# An antibody Fv at the surface of YggU

The starting design was an antibody Fv modelled against the bacterial UPF0235 protein YggU, with both of its chains resting on the target.

Target: MTRCEDGLVLRLYIQPKASRDSIVGLHGDEVKVAITAPPVDGQANSHLIKFLGKQFRVAKSQIVIEKGELGRHKQVKIIHPQQIPPEITALTE

Starting design: VH: QVQLVQSGAEVKKPGASVKVSCKAFGYTSTDYYMHWVRQAPGQGLEWVGWILFSDGDTNYAQKFQGRVTMTRDTSISTAYMELSRLRSDDTAVYYCAREELTPGYKMIWGQGTMVTVSS VL: DIQMTQSPSSVSASVGDRVTIACRASESVSYSLNWYQQRPGKAPQLLIYAASYLQSGVPSRFSGSGSGTDFTLTINSLQPEDFATYYCQQDYSDPWTFGGGTKLEIK

Nothing here was measured experimentally; all structures and binding effects were computed predictions. Numbering runs sequentially along each chain, and binder residues are labelled heavy or light.

On the heavy side, heavy D31 hydrogen-bonded to the helix carrying target N45 and S46. Heavy Y33 and L101 lay against target S46 and K60, and heavy E99 formed a salt bridge with that lysine. The light chain covered the region from target R57 to Q62 and reached out to target D6, I79, H80 and Q82. Each mutant was compared with the parent sequence, meaning the best design up to that point.

## The heavy loops and the edge of CDR-L3

In the presence of heavy L52R, predicted binding was enhanced. The CDR-H2 leucine had only grazed target S46, whereas the arginine packed against it, suggesting that a longer side chain reached the helix more easily. Although the backbone of heavy D31 lost a hydrogen bond to target S46, this mutant became the parent sequence.

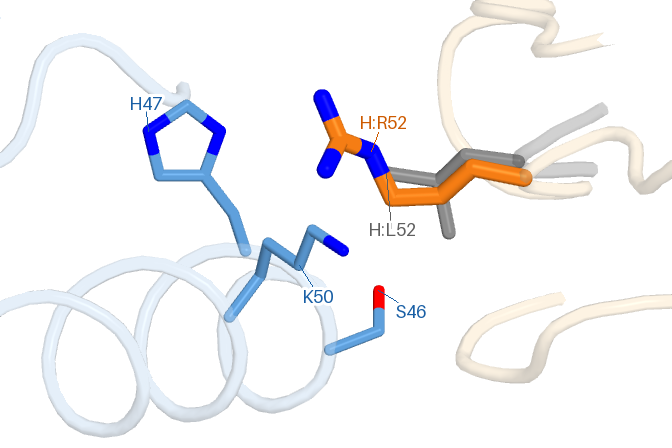
Heavy L52R is shown near target S46, H47 and K50, with the old side chain gray, the new one orange and target residues blue. The close-ups each come from a single predicted structure, whose polar contacts are dashed; only those that persist from model to model count as bonds in the text.

With heavy D31T and light Y92W swapped in, the Fv ended up a far weaker predicted binder. In CDR-H1, threonine still touched target N45 and S46 but lost the aspartate's hydrogen bonds, along with its contacts to target G42 and Q43. Heavy Y33 and L101 also let go of target S46. The CDR-L3 tryptophan settled against target R57 and V58, where tyrosine had by then only brushed the arginine. A loosened hold on the helix was a plausible cause, but neither mutation was isolated, and neither was kept.

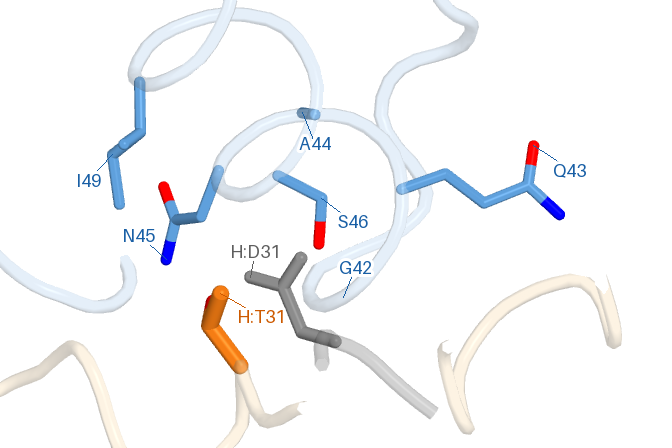
Heavy D31T is shown beside target G42 through S46 and I49.

With heavy Y33H included, the binder was expected to underperform the parent sequence by a wide margin. The tyrosine had hydrogen-bonded to the backbone of target S46 while lying against both that residue and target K60. The smaller histidine may have been unable to span them, though the mutant could not be placed reliably enough to tell. Tyrosine stayed.

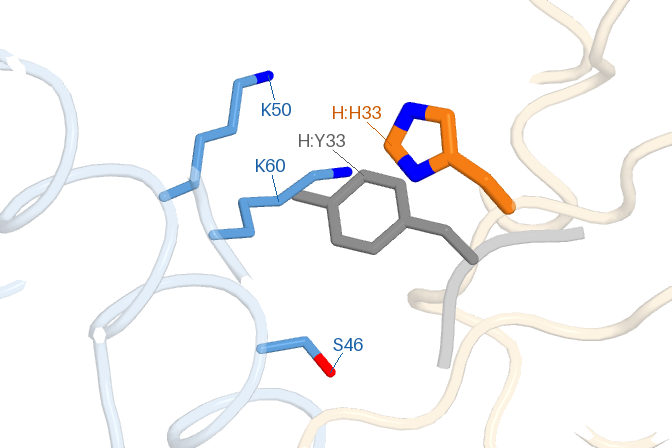
Heavy Y33H is shown with target S46, K50 and K60.

The mutant combining heavy S54K and light Y92W probably bound far worse, according to the prediction, and was dropped. Heavy S54 had made only glancing contact with target Q43 and S46, as had light Y92 with target R57, and no dependable model of the new complex emerged. Light Y92W had now appeared in two poor mutants, which made it suspect, but a long, charged lysine beside the helix could also have been responsible.

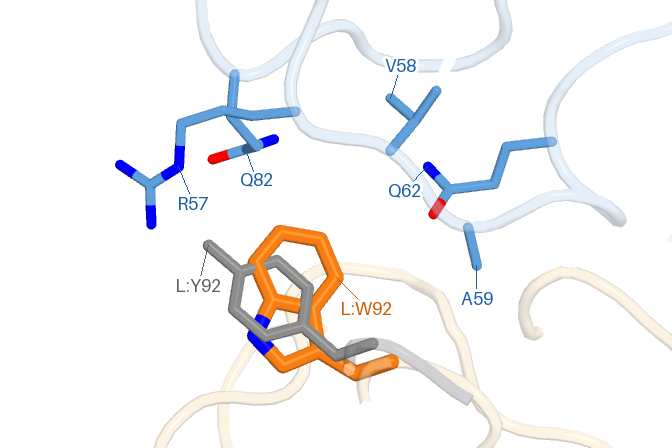
Light Y92W is shown with target R57, V58, A59, Q62 and Q82.

With heavy P103A present, modelled binding appeared diminished. This CDR-H3 proline had skimmed target V64, I65 and E69, and alanine still skimmed the latter two. However, neighbouring heavy T102 lost its packing against target I65, while heavy D31 gained a hydrogen bond to target N45. Proline restricts the backbone, so it may have mattered by positioning its neighbour. It was retained.

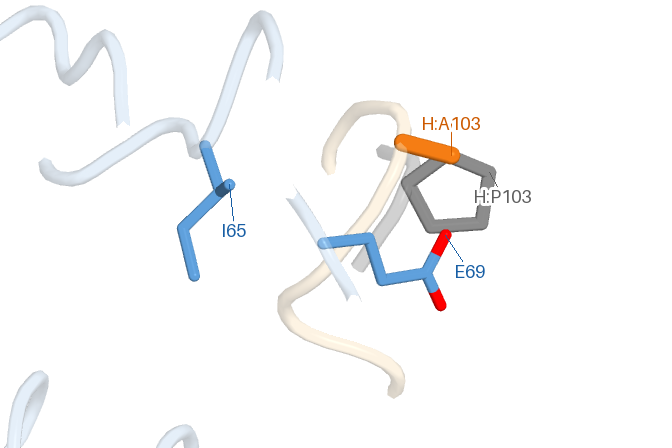
Heavy P103A is shown near target I65 and E69.

## Along the target helix from Q43 to K50

Swapping in light D94E gave a stronger predicted binder. The CDR-L3 aspartate had scarcely reached target K50, but glutamate formed a salt bridge with it, presumably because an extra methylene carried the same negative charge closer. Heavy R52 also gained packing and a hydrogen bond with target H47. The mutation joined the parent sequence.

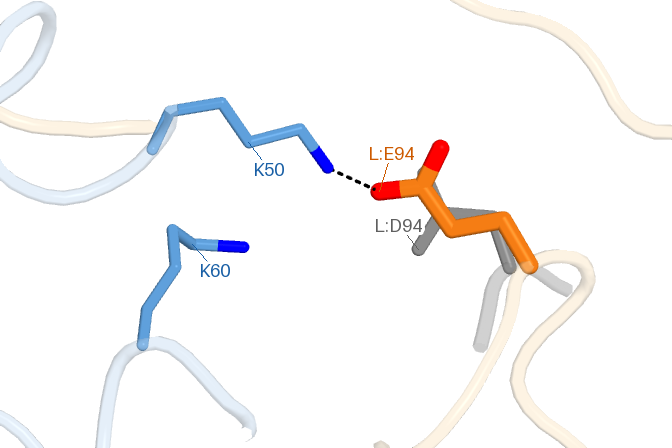
Light D94E is shown with target K50 and K60.

With heavy S54G included, the binder was predicted to track the parent sequence closely. The serine's faint contacts with target Q43 and S46 gave way to a hydrogen bond from the glycine backbone to target Q43. The exchange apparently came out even, and serine remained.

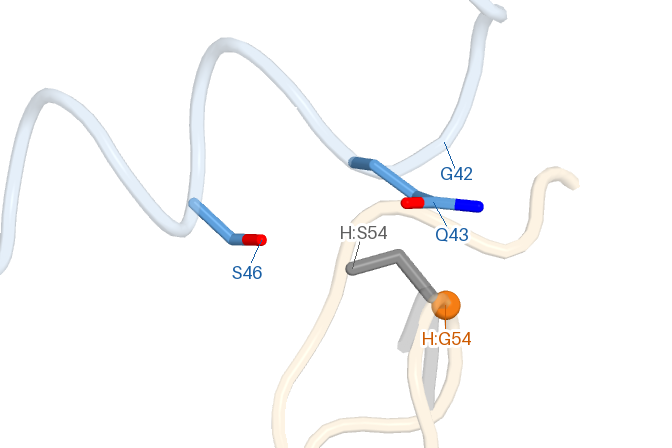
Heavy S54G is shown beside target G42, Q43 and S46.

The mutant carrying heavy D31N and heavy S54G was computed to bind worse. Asparagine hydrogen-bonded to the backbone of target G42 in place of N45 and kept the bonds to target S46, but it packed only against target N45. The glycine now merely brushed target Q43. Since heavy S54G alone had been neutral, the asparagine seemed unfavorable at least in its company. The pair was discarded.

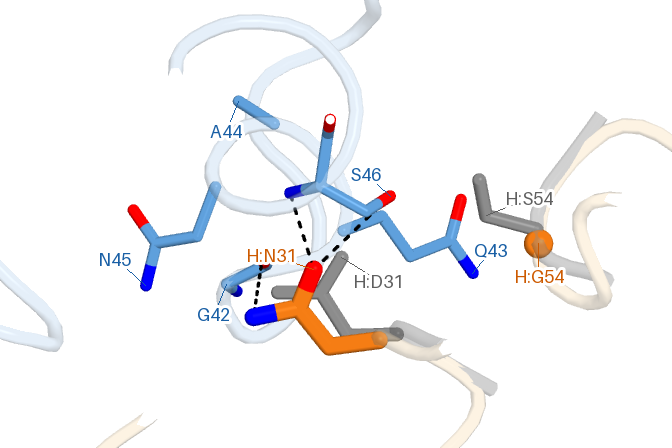
Heavy D31N and heavy S54G are shown with target G42 through S46.

## The salt bridges and CDR-L1

In the presence of light Y31L and light E94N, predicted binding was greatly diminished. The CDR-L1 tyrosine had rested on target H80, and the glutamate had paired with target K50. Leucine lacks an aromatic ring and asparagine lacks a charge, so either loss could have mattered. The mutant had no trustworthy placement on the target, and the parent sequence stood.

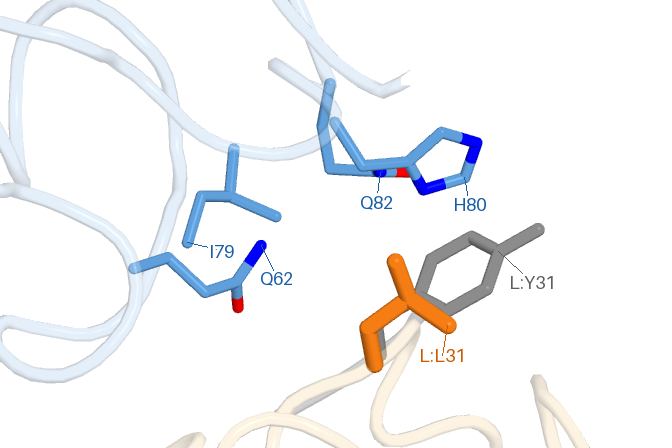
Light Y31L is shown with target Q62, I79, H80 and Q82.

Once heavy E99V was swapped in, the Fv ended up a much weaker binder in the model. The CDR-H3 glutamate's salt bridge to target K60 vanished, and valine found no consistent contact. Heavy L101 also left target K60, while heavy R52 left target H47 and sat near the like charge of target K50. A new salt bridge from heavy D57 to target K50 did not compensate. Heavy E99, which was kept, thus seemed to organize the interface beyond its own partner.

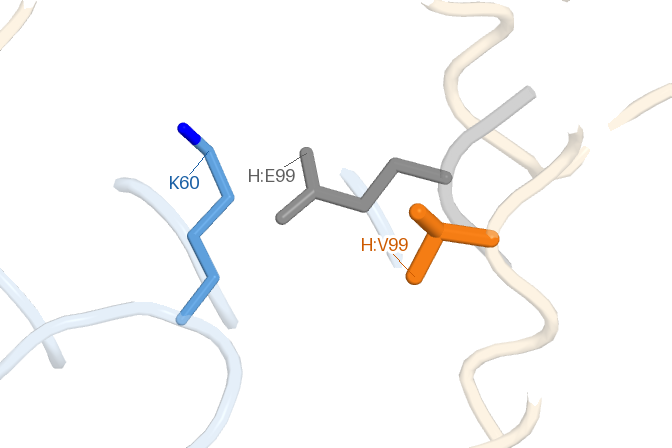
Heavy E99V is shown beside target K60.

With light Y31H included, the binder was expected to stay about level with the parent sequence. Histidine lay against target H80 as tyrosine had, suggesting that a smaller aromatic ring sufficed here. The mutation was not carried forward.

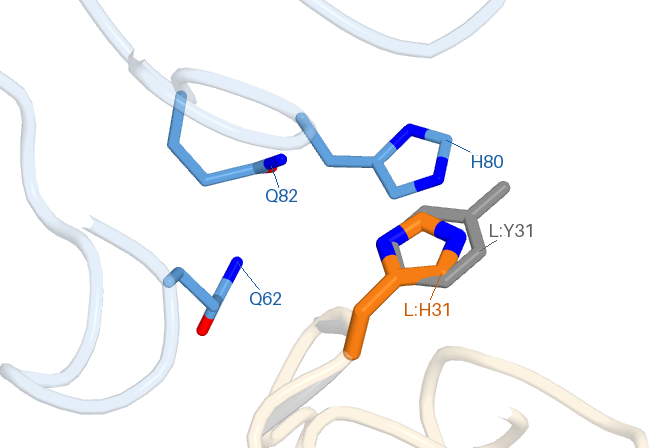
Light Y31H is shown with target Q62, H80 and Q82.

## CDR-H1, CDR-H3 and the light-chain flank

The mutant with heavy D31N and light S30G probably bound better, by prediction, and became the parent sequence. Asparagine again hydrogen-bonded to target G42 and S46, but this time packed against target Q43, N45 and S46, and heavy S54 gained a hydrogen bond to target S46. In CDR-L1, glycine gave up the serine's hydrogen bond and most of its contact with target Q82. Light S32 regained a bond to the backbone of target A59, while light D91 lost one to target S61. The asparagine may have needed serine at heavy 54, or the glycine may have let CDR-L1 settle; neither mutation could be credited alone.

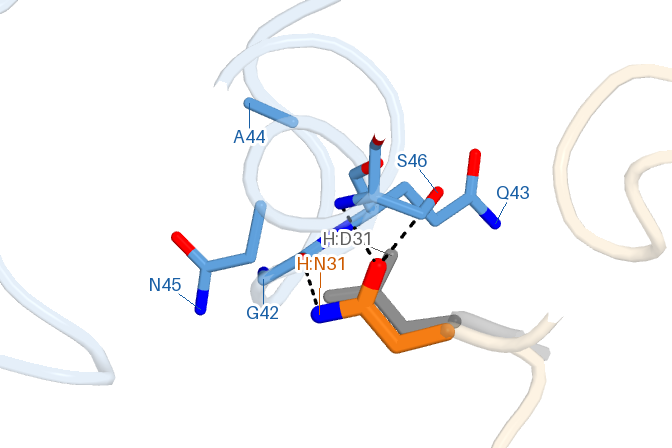
Heavy D31N is shown beside target G42 through S46.

With heavy E99L and light G30A present, computed binding fell sharply, and both were rejected. Leucine removed the charge that had paired with target K60, while alanine added a methyl group where glycine had hardly met target Q82. The new contacts could not be modelled with confidence. The earlier valine result pointed toward the lost charge, without clearing the alanine.

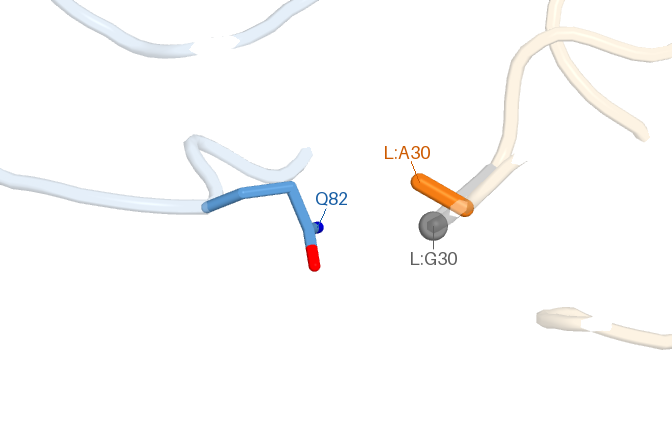
Light G30A is shown near target Q82.

Swapping in heavy N31Q left predicted binding much like that of the parent sequence. Glutamine kept the hydrogen bonds to target S46, bonded to the backbone of target N45 instead of G42, and packed against target Q43, A44 and S46. Either amide seemed able to satisfy this end of the helix, and asparagine stayed.

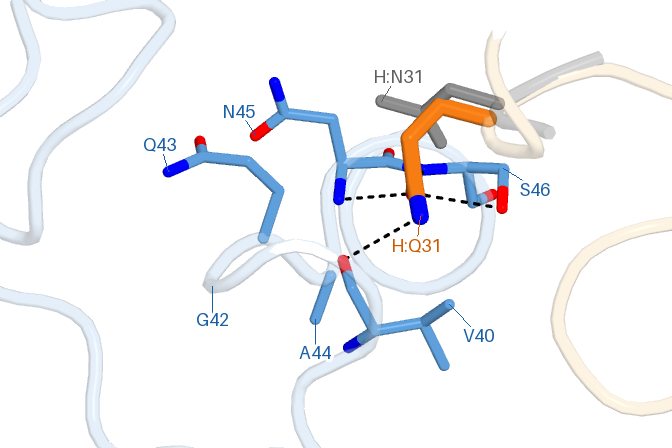
Heavy N31Q is shown with target V40 and G42 through S46.

As long as light Y49D was included, the binder was predicted to fall far short of the parent sequence. This framework tyrosine had lain against target S61, and the mutant's position on the target was uncertain. Replacing a broad ring with a short acid may have removed packing and left a charge without a partner. The mutation was set aside.

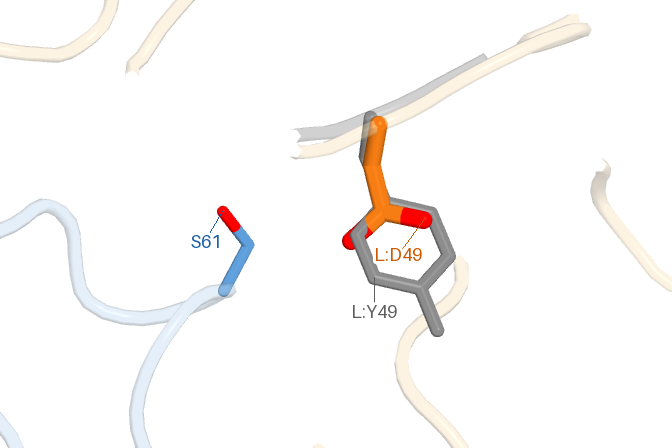
Light Y49D is shown near target S61, with the mutant laid onto the pose of the parent sequence.

## The whole interface

The best design carried heavy D31N and L52R with light S30G and D94E. It was predicted to bind far better than the starting design, and its interface was modelled with confidence.

Final design: VH: QVQLVQSGAEVKKPGASVKVSCKAFGYTSTNYYMHWVRQAPGQGLEWVGWIRFSDGDTNYAQKFQGRVTMTRDTSISTAYMELSRLRSDDTAVYYCAREELTPGYKMIWGQGTMVTVSS VL: DIQMTQSPSSVSASVGDRVTIACRASESVGYSLNWYQQRPGKAPQLLIYAASYLQSGVPSRFSGSGSGTDFTLTINSLQPEDFATYYCQQDYSEPWTFGGGTKLEIK

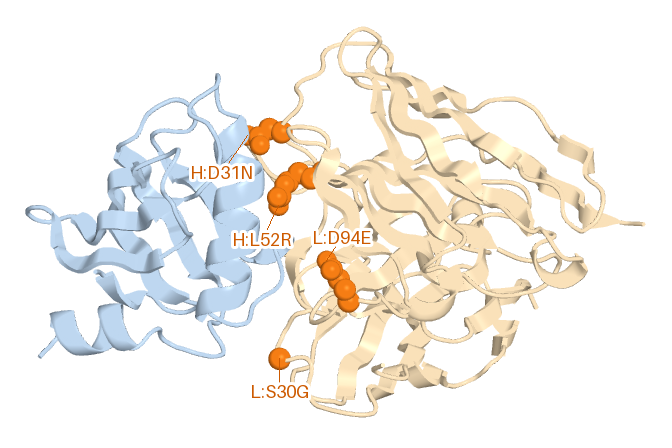
The final complex is shown with the target pale blue, the binder pale orange and the side chains that differ from the start as orange spheres.

The predictions favored acidic side chains long enough to reach the target's lysines: glutamate at heavy 99 for target K60, and at light 94 for target K50. Around target S46 and H47, they favored tyrosine at heavy 33, arginine at heavy 52, and a hydrogen-bonding aspartate, asparagine or glutamine at heavy 31, with serine at heavy 54 accompanying the amides. Proline at heavy 103, tyrosine at light 49 and an aromatic ring at light 31 supported the rest of the interface, while glycine at light 30 was favored as part of a pair.

The models argued against hydrophobic replacements at heavy 99, histidine at heavy 33, alanine at heavy 103 and aspartate at light 49. Heavy D31T and S54K, and light G30A, Y31L, Y92W and E94N, also warranted caution, although each was seen only alongside another mutation.